The starting design was an 88-residue helical minibinder, set with its third and fourth helices against a nucleotidyltransferase family protein from Pseudomonas.

Target sequence: MNRDRTLNLLEKCKPELGKRFGVVRLALFGSTVRDDARPDSDVDILVAFDGPATSERYFGVQFYLEDLLGSSVDLVTEKALRPELKPFIEAEAMNV

Starting binder sequence: SFREEVYEKASELINAFPGDYRKFLDKFLDEIIDAAENGASKKELFKIAIDHFDKHIGDNLDPADKEEFHKTLFRMIKIVLEKKKALQ

Predicted structure:
């Protein structure tokens, strides 16, 4: 799935993710945001929640996005992002 | 068998963790295999993962380690669903 289509789908679903799961940040990164993903690549998605990243929230967002995008999703929360990787991911991340 | 195929694919995921966590992952995998054989839906398998995580892992790990467990439980559910579909 190309970058622009993925961003469009994420933008459209963000309000529901916020309402159902407390998502306050939703961003695309990795090969999809660079528009060099293979068809079978995971879609790398960065999220932040308005509270704790509970199992219910994490799995809920994970399954929702895989269903919406029809692709495997690598879901990363801001709080779990390793400090050494953060500058690189933030430099390419595109928020919706 | 269905169980053998799931364990074959999932074994590397389990072996990436220290011993006490492997025991939890083995038990979780057994439970979702049994649930899937008895007709459990994706939503029901997802609930099993939430309950196992909250009971056995909880909030005692740092966020990166917790996220690795979440990803592993999710990948195991995908393996189970994938192998169950292949039997149809």
């Amino acid at each position: 799935m190309n970058r622009d289509r993925t961003l469009n789908l994420l933008e459209k679903c963000k309000p529901e993710l916020g309402k159902r799961f407390g998502v306050v940040r939703l961003a695309l990164f990795g090969s999809t945001v660079r528009d060099d993903a293979r068809p079978d690549s995971d879609v790398d998605i960065l999220v932040a929640f308005d509270g704790p990243a509970t199992s219910e929230r994490y799995f809920g967002v994970q399954f929702y996005l895989e269903d919406l995008l029809g692709s495997s999703v690598d879901l990363v929360t801001e709080k779990a992002l390793r400090p050494e990787l953060k500058p690189f991911i933030e430099a390419e991340a595109m928020n919706v | 068998s269905f169980r053998e195929e799931v364990y074959e694919k999932a074994s590397e995921l389990i072996n990436a963790f220290p011993g006490d966590y492997r025991k939890f992952l083995d038990k979780f995998l057994d439970e979702i295999i049994d649930a899937a054989e008895n007709g459990a839906s994706k939503k029901e398998l997802f609930k099993i993962a939430i309950d196992h995580f909250d009971k056995h892992i909880g909030d005692n790990l740092d966020p990166a380690d917790k996220e690795e467990f979440h990803k592993t439980l999710f990948r195991m559910i995908k393996i189970v669903l994938e192998k169950k579909k292949a039997l149809q």

All structures here were modelled, and every verdict on binding came from a computed assessment of the interface rather than a measurement.

The site centred on a target helix bearing the aromatic residues Y58, F59 and F63. From helix 3, binder K42, F46, A49 and I50 lay along it, while H70, L73 and F74 from helix 4 closed around target F59. Further out, binder E67 hydrogen-bonded to target T77, and binder K71 and K78 formed salt bridges with target D74 and E66, respectively. Each variant was compared with the template, the highest-ranked design up to that point, beginning with this one.

## Variant 1: I50→L

With I50→L in helix 3, the design ranked worse, and the template was retained. Leucine touched target S55, E56 and F59 just as isoleucine had, so the contacts alone did not explain the decline. Isoleucine branches closer to the backbone, a shape that may have fitted this surface more closely.

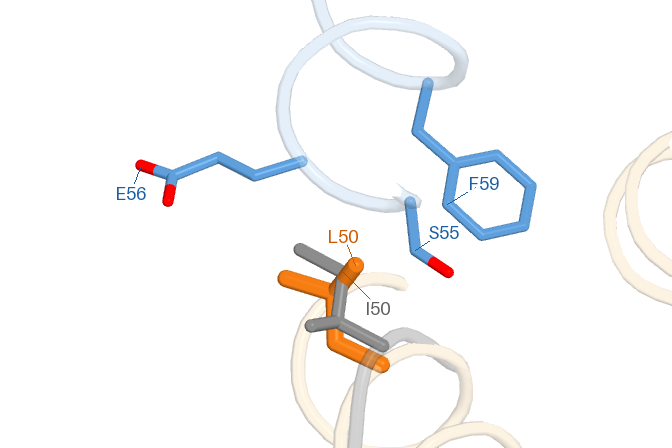
Binder I50→L beside target S55, E56 and F59, with the old side chain gray, the new one orange and target residues blue. The close-ups each come from a single predicted structure, whose polar contacts are dashed; the description keeps to bonds found in a majority of the models.

## Variant 2: A49→I

A49→I, also in helix 3, ranked worse and was discarded. Alanine had rested against target F59, whereas isoleucine made no consistent contact with the target, and binder L73 lost F59 as well. The larger side chain probably disturbed the fit around that ring.

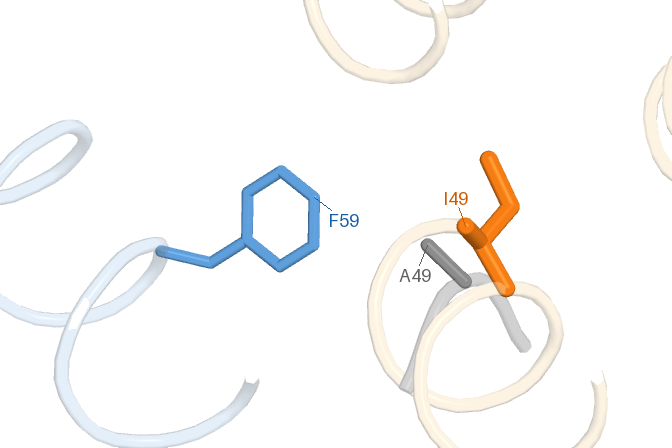
Binder A49→I near target F59.

## Variant 3: H70→F

The helix 4 mutation H70→F ranked better and became the template. Phenylalanine gave up histidine's hydrogen bond to target S55, but still lay against S55, Y58 and F59 and added T54. Elsewhere, binder F53 reached target S55 and binder K66 hydrogen-bonded to the backbone of target A53, while binder F74 left F59. A nonpolar ring seemed to suit these aromatic surroundings more than a polar one.

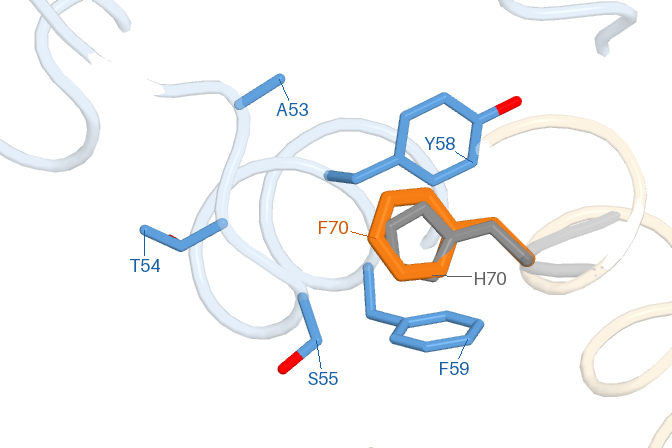
Binder H70→F among target A53, T54, S55, Y58 and F59.

## Variant 4: L73→M

L73→M ranked better and was carried forward. Both side chains met only target F59 from helix 4, so no new partner accounted for the gain. Methionine is flexible and its sulfur interacts favorably with aromatic rings, which may have let it settle more snugly.

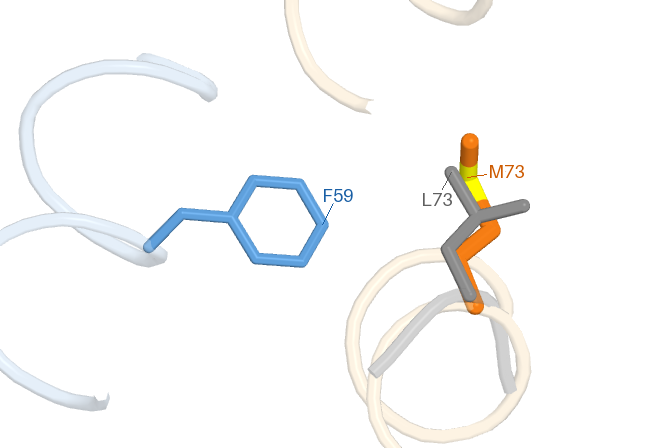
Binder L73→M next to target F59.

## Variant 5: K42→R

The ranking was essentially unchanged by K42→R, and lysine stayed. Arginine kept this helix 3 position against target F63 and added a salt bridge to target D67. Binder F46 also picked up target G60, but binder I50 lost F59, so gains and losses may have cancelled.

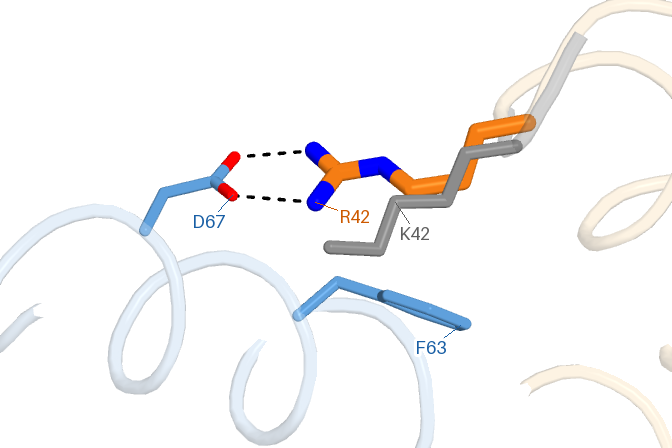
Binder K42→R with target F63 and D67.

## Variant 6: F46→W

F46→W ranked level with the template and was not adopted. Tryptophan lay against target F59 and F63, as phenylalanine had. Helix 3 evidently had room for the larger ring, but it reached nothing new.

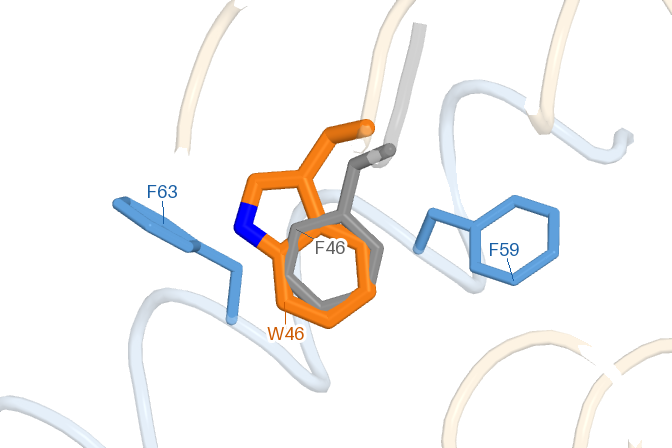
Binder F46→W beside target F59 and F63.

## Variant 7: F46→K

Lysine at the same position, F46→K, ranked better and gave the next template. It retained target F59 and F63, while binder F74 and I77 both came into contact with F63. Lysine can lay its hydrocarbon stem along a ring, and being slimmer than phenylalanine or tryptophan, it may have let helix 4 close in on F63.

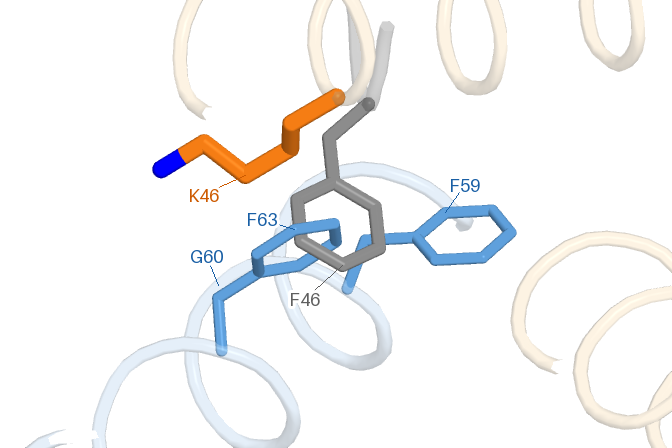
Binder F46→K near target F59, G60 and F63.

## Variant 8: K42→R

On this template, K42→R again ranked about the same and was left out. Lysine by now had its own salt bridge to target D67 alongside its contact with F63, and arginine simply reproduced both. Either long, positive side chain appeared adequate.

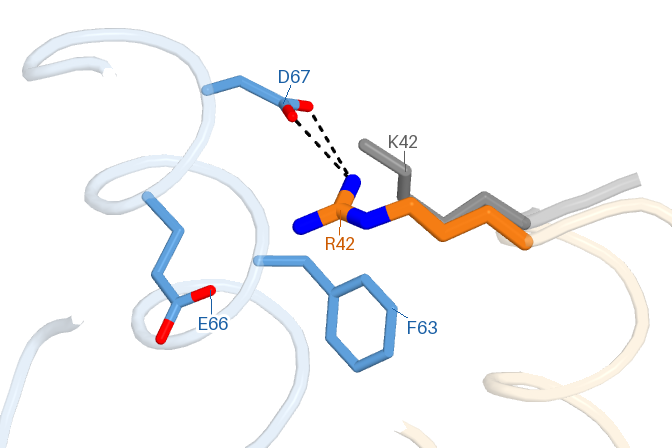
Binder K42→R with target F63, E66 and D67.

## Variant 9: F70→H

The reversion F70→H ranked worse, so phenylalanine remained. Histidine touched target S55, Y58 and F59, but lost T54 and did not recover its original hydrogen bond to S55. Added contact between binder K78 and target E66 did not compensate. The preference for the nonpolar ring thus held in both directions.

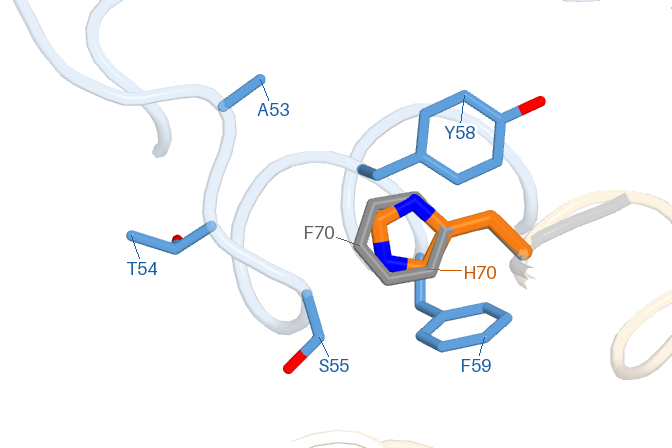
Binder F70→H among target A53, T54, S55, Y58 and F59.

## Variant 10: F74→H

F74→H in helix 4 neither raised nor lowered the ranking appreciably, and the template stood. Histidine stayed against target Q62 and F63 and replaced phenylalanine's nonpolar contact with E66 by a hydrogen bond. These more polar surroundings apparently accepted an exchange that position 70 had not.

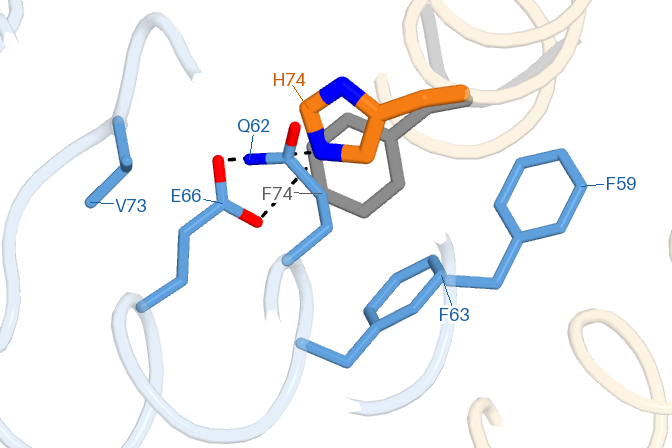
Binder F74→H beside target F59, Q62, F63, E66 and V73.

## Variant 11: M76→I

The variant carrying M76→I ranked much like the template and was set aside. Neither side chain at this helix 4 position consistently reached the target, which probably explained the indifference.

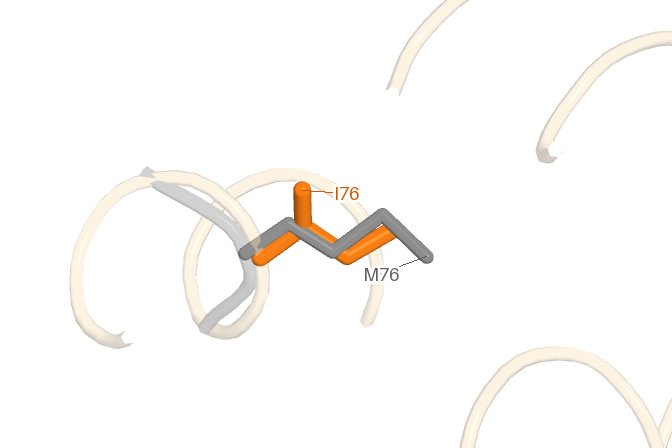
Binder M76→I, with no target residue close enough to be drawn.

## Variant 12: P63→E

P63→E made no real difference to the ranking, so proline was kept. Both residues touched target K79 and A80 from the beginning of helix 4. Although glutamate placed a negative charge near K79, no salt bridge formed.

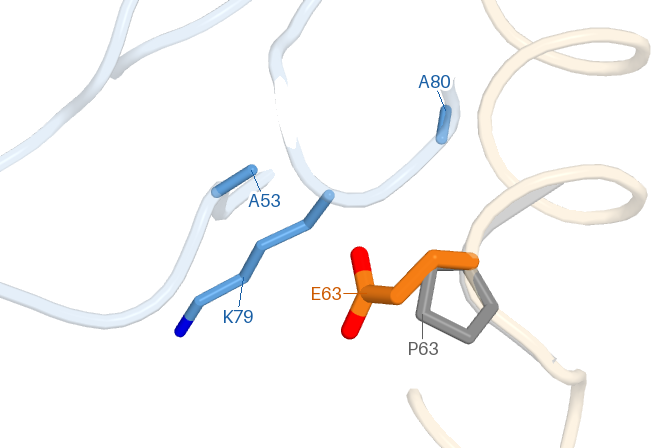
Binder P63→E near target A53, K79 and A80.

## Variant 13: E67→R

After E67→R, the design ranked far worse, and the mutation was rejected. Glutamate had reached from helix 4 to target Y58, V76, T77 and A80, hydrogen-bonding to both the backbone and the side chain of T77. With arginine, the binder could not be placed reliably, so no new contacts could be read. A longer, positive hydrogen-bond donor presumably could not replace a carboxylate acceptor in this niche.

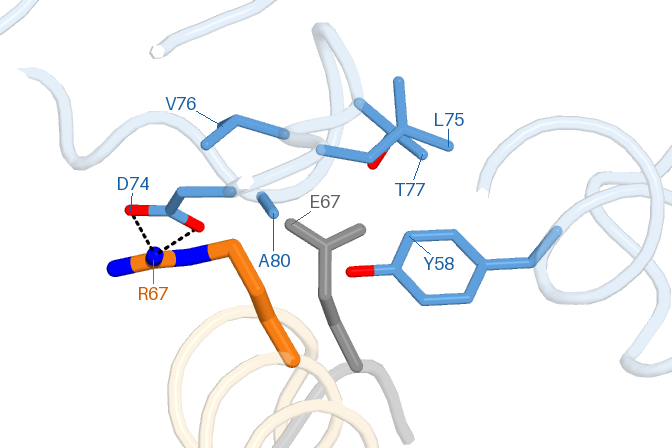
Binder E67→R with target Y58, D74, L75, V76, T77 and A80.

## Variant 14: I50→N

I50→N ranked worse than the template and was dropped. Asparagine hydrogen-bonded to target S55 and still touched E56, but lost isoleucine's contact with F59. Together with the leucine variant, this suggested that both nonpolar character and shape mattered here.

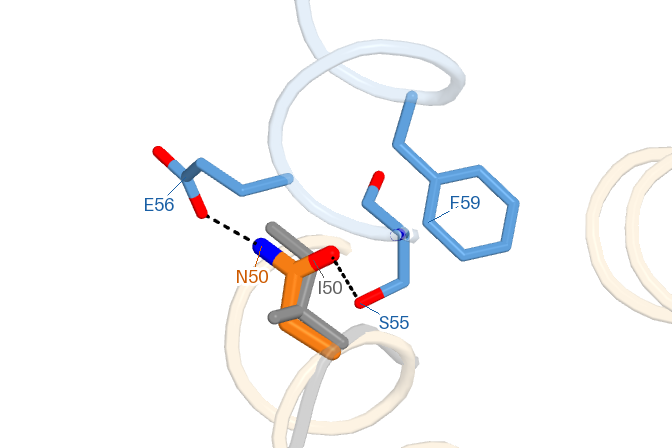
Binder I50→N beside target S55, E56 and F59.

## Variant 15: D65→E

The ranking held steady with D65→E, which was not taken up. The mutation preserved the charge at a helix 4 position where neither residue had lasting contact with the target.

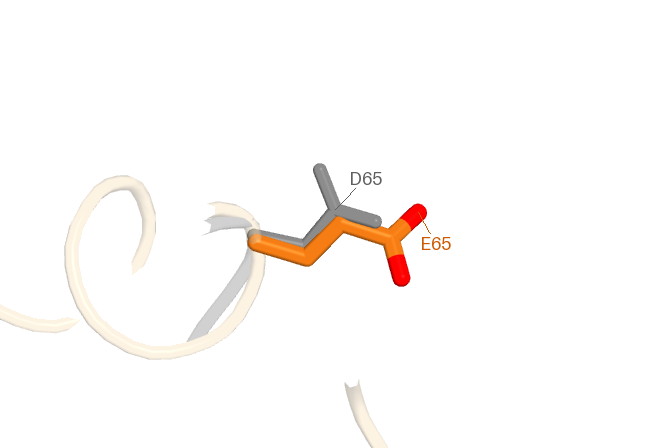
Binder D65→E, shown without target residues because none lies near enough.

## Variant 16: D54→N

D54→N ranked on a par with the template, and aspartate stayed in helix 3. Asparagine kept the hydrogen bond to target S55 and added one to E56. Such bonds compete with water, which may be why the addition brought no clear advantage.

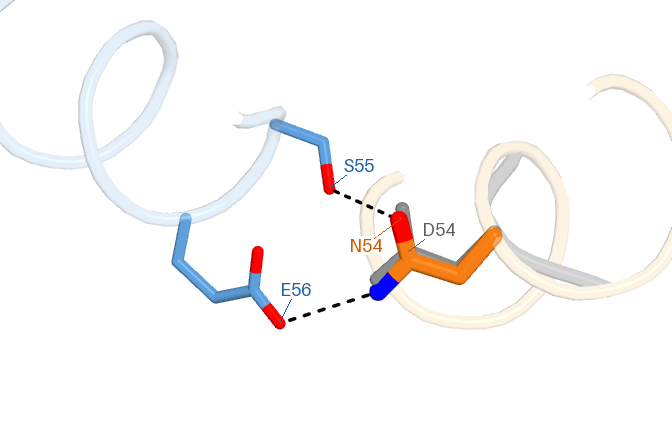
Binder D54→N with target S55 and E56.

## Variant 17: I77→V

Shortening a helix 4 side chain by I77→V left the ranking about where it was, and the template was unchanged. Valine still reached target F63, so isoleucine's extra carbon seemed dispensable.

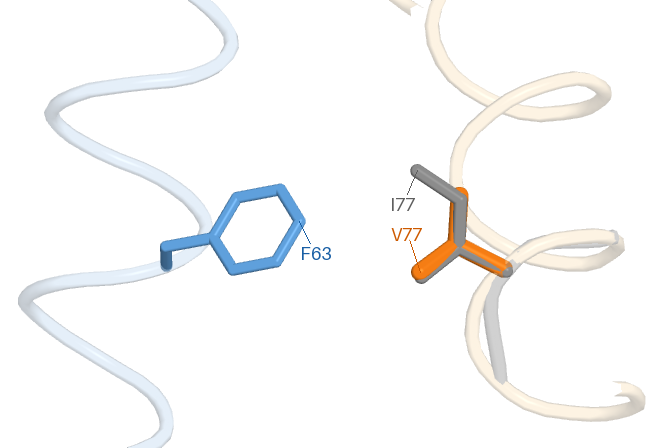
Binder I77→V next to target F63.

## The design and its target

The best design overall was variant 7, which carried F46→K + H70→F + L73→M. It ranked far better than the start, and its interface was predicted with confidence.

Final binder sequence: SFREEVYEKASELINAFPGDYRKFLDKFLDEIIDAAENGASKKELKKIAIDHFDKHIGDNLDPADKEEFFKTMFRMIKIVLEKKKALQ

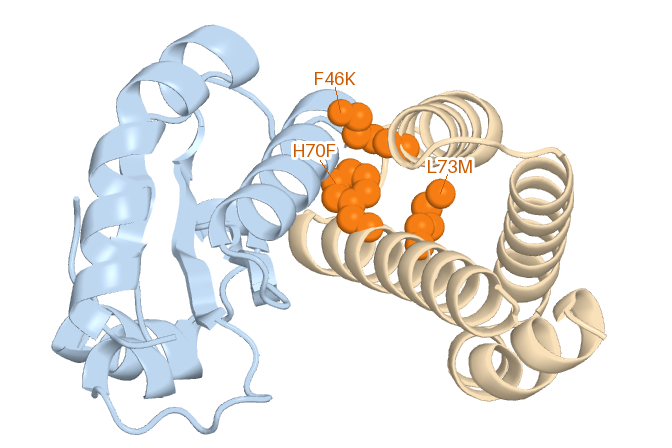
The whole final complex, with the target pale blue, the binder pale orange and side chains that differ from the start as orange spheres.

The predictions favored a closely fitted cover over the target's aromatic helix: phenylalanine at binder position 70 against Y58 and F59, with methionine at 73, isoleucine at 50 and a small alanine at 49 around F59. At 46, between target F59 and F63, slender lysine outranked an aromatic ring. Beside this patch, the predictions strongly favored glutamate over arginine at 67, hydrogen-bonded to target T77.

The margins were more permissive, accepting lysine or arginine at binder position 42, aspartate or asparagine at 54, proline or glutamate at 63, phenylalanine or histidine at 74, and isoleucine or valine at 77. The salt bridges from binder K71 and K78 persisted, but their importance was not tested. Added polar bonds at the margins brought no clear predicted gain. The choices the predictions disfavored were extra bulk at 49, leucine or asparagine at 50, histidine at 70 and, most of all, arginine at 67.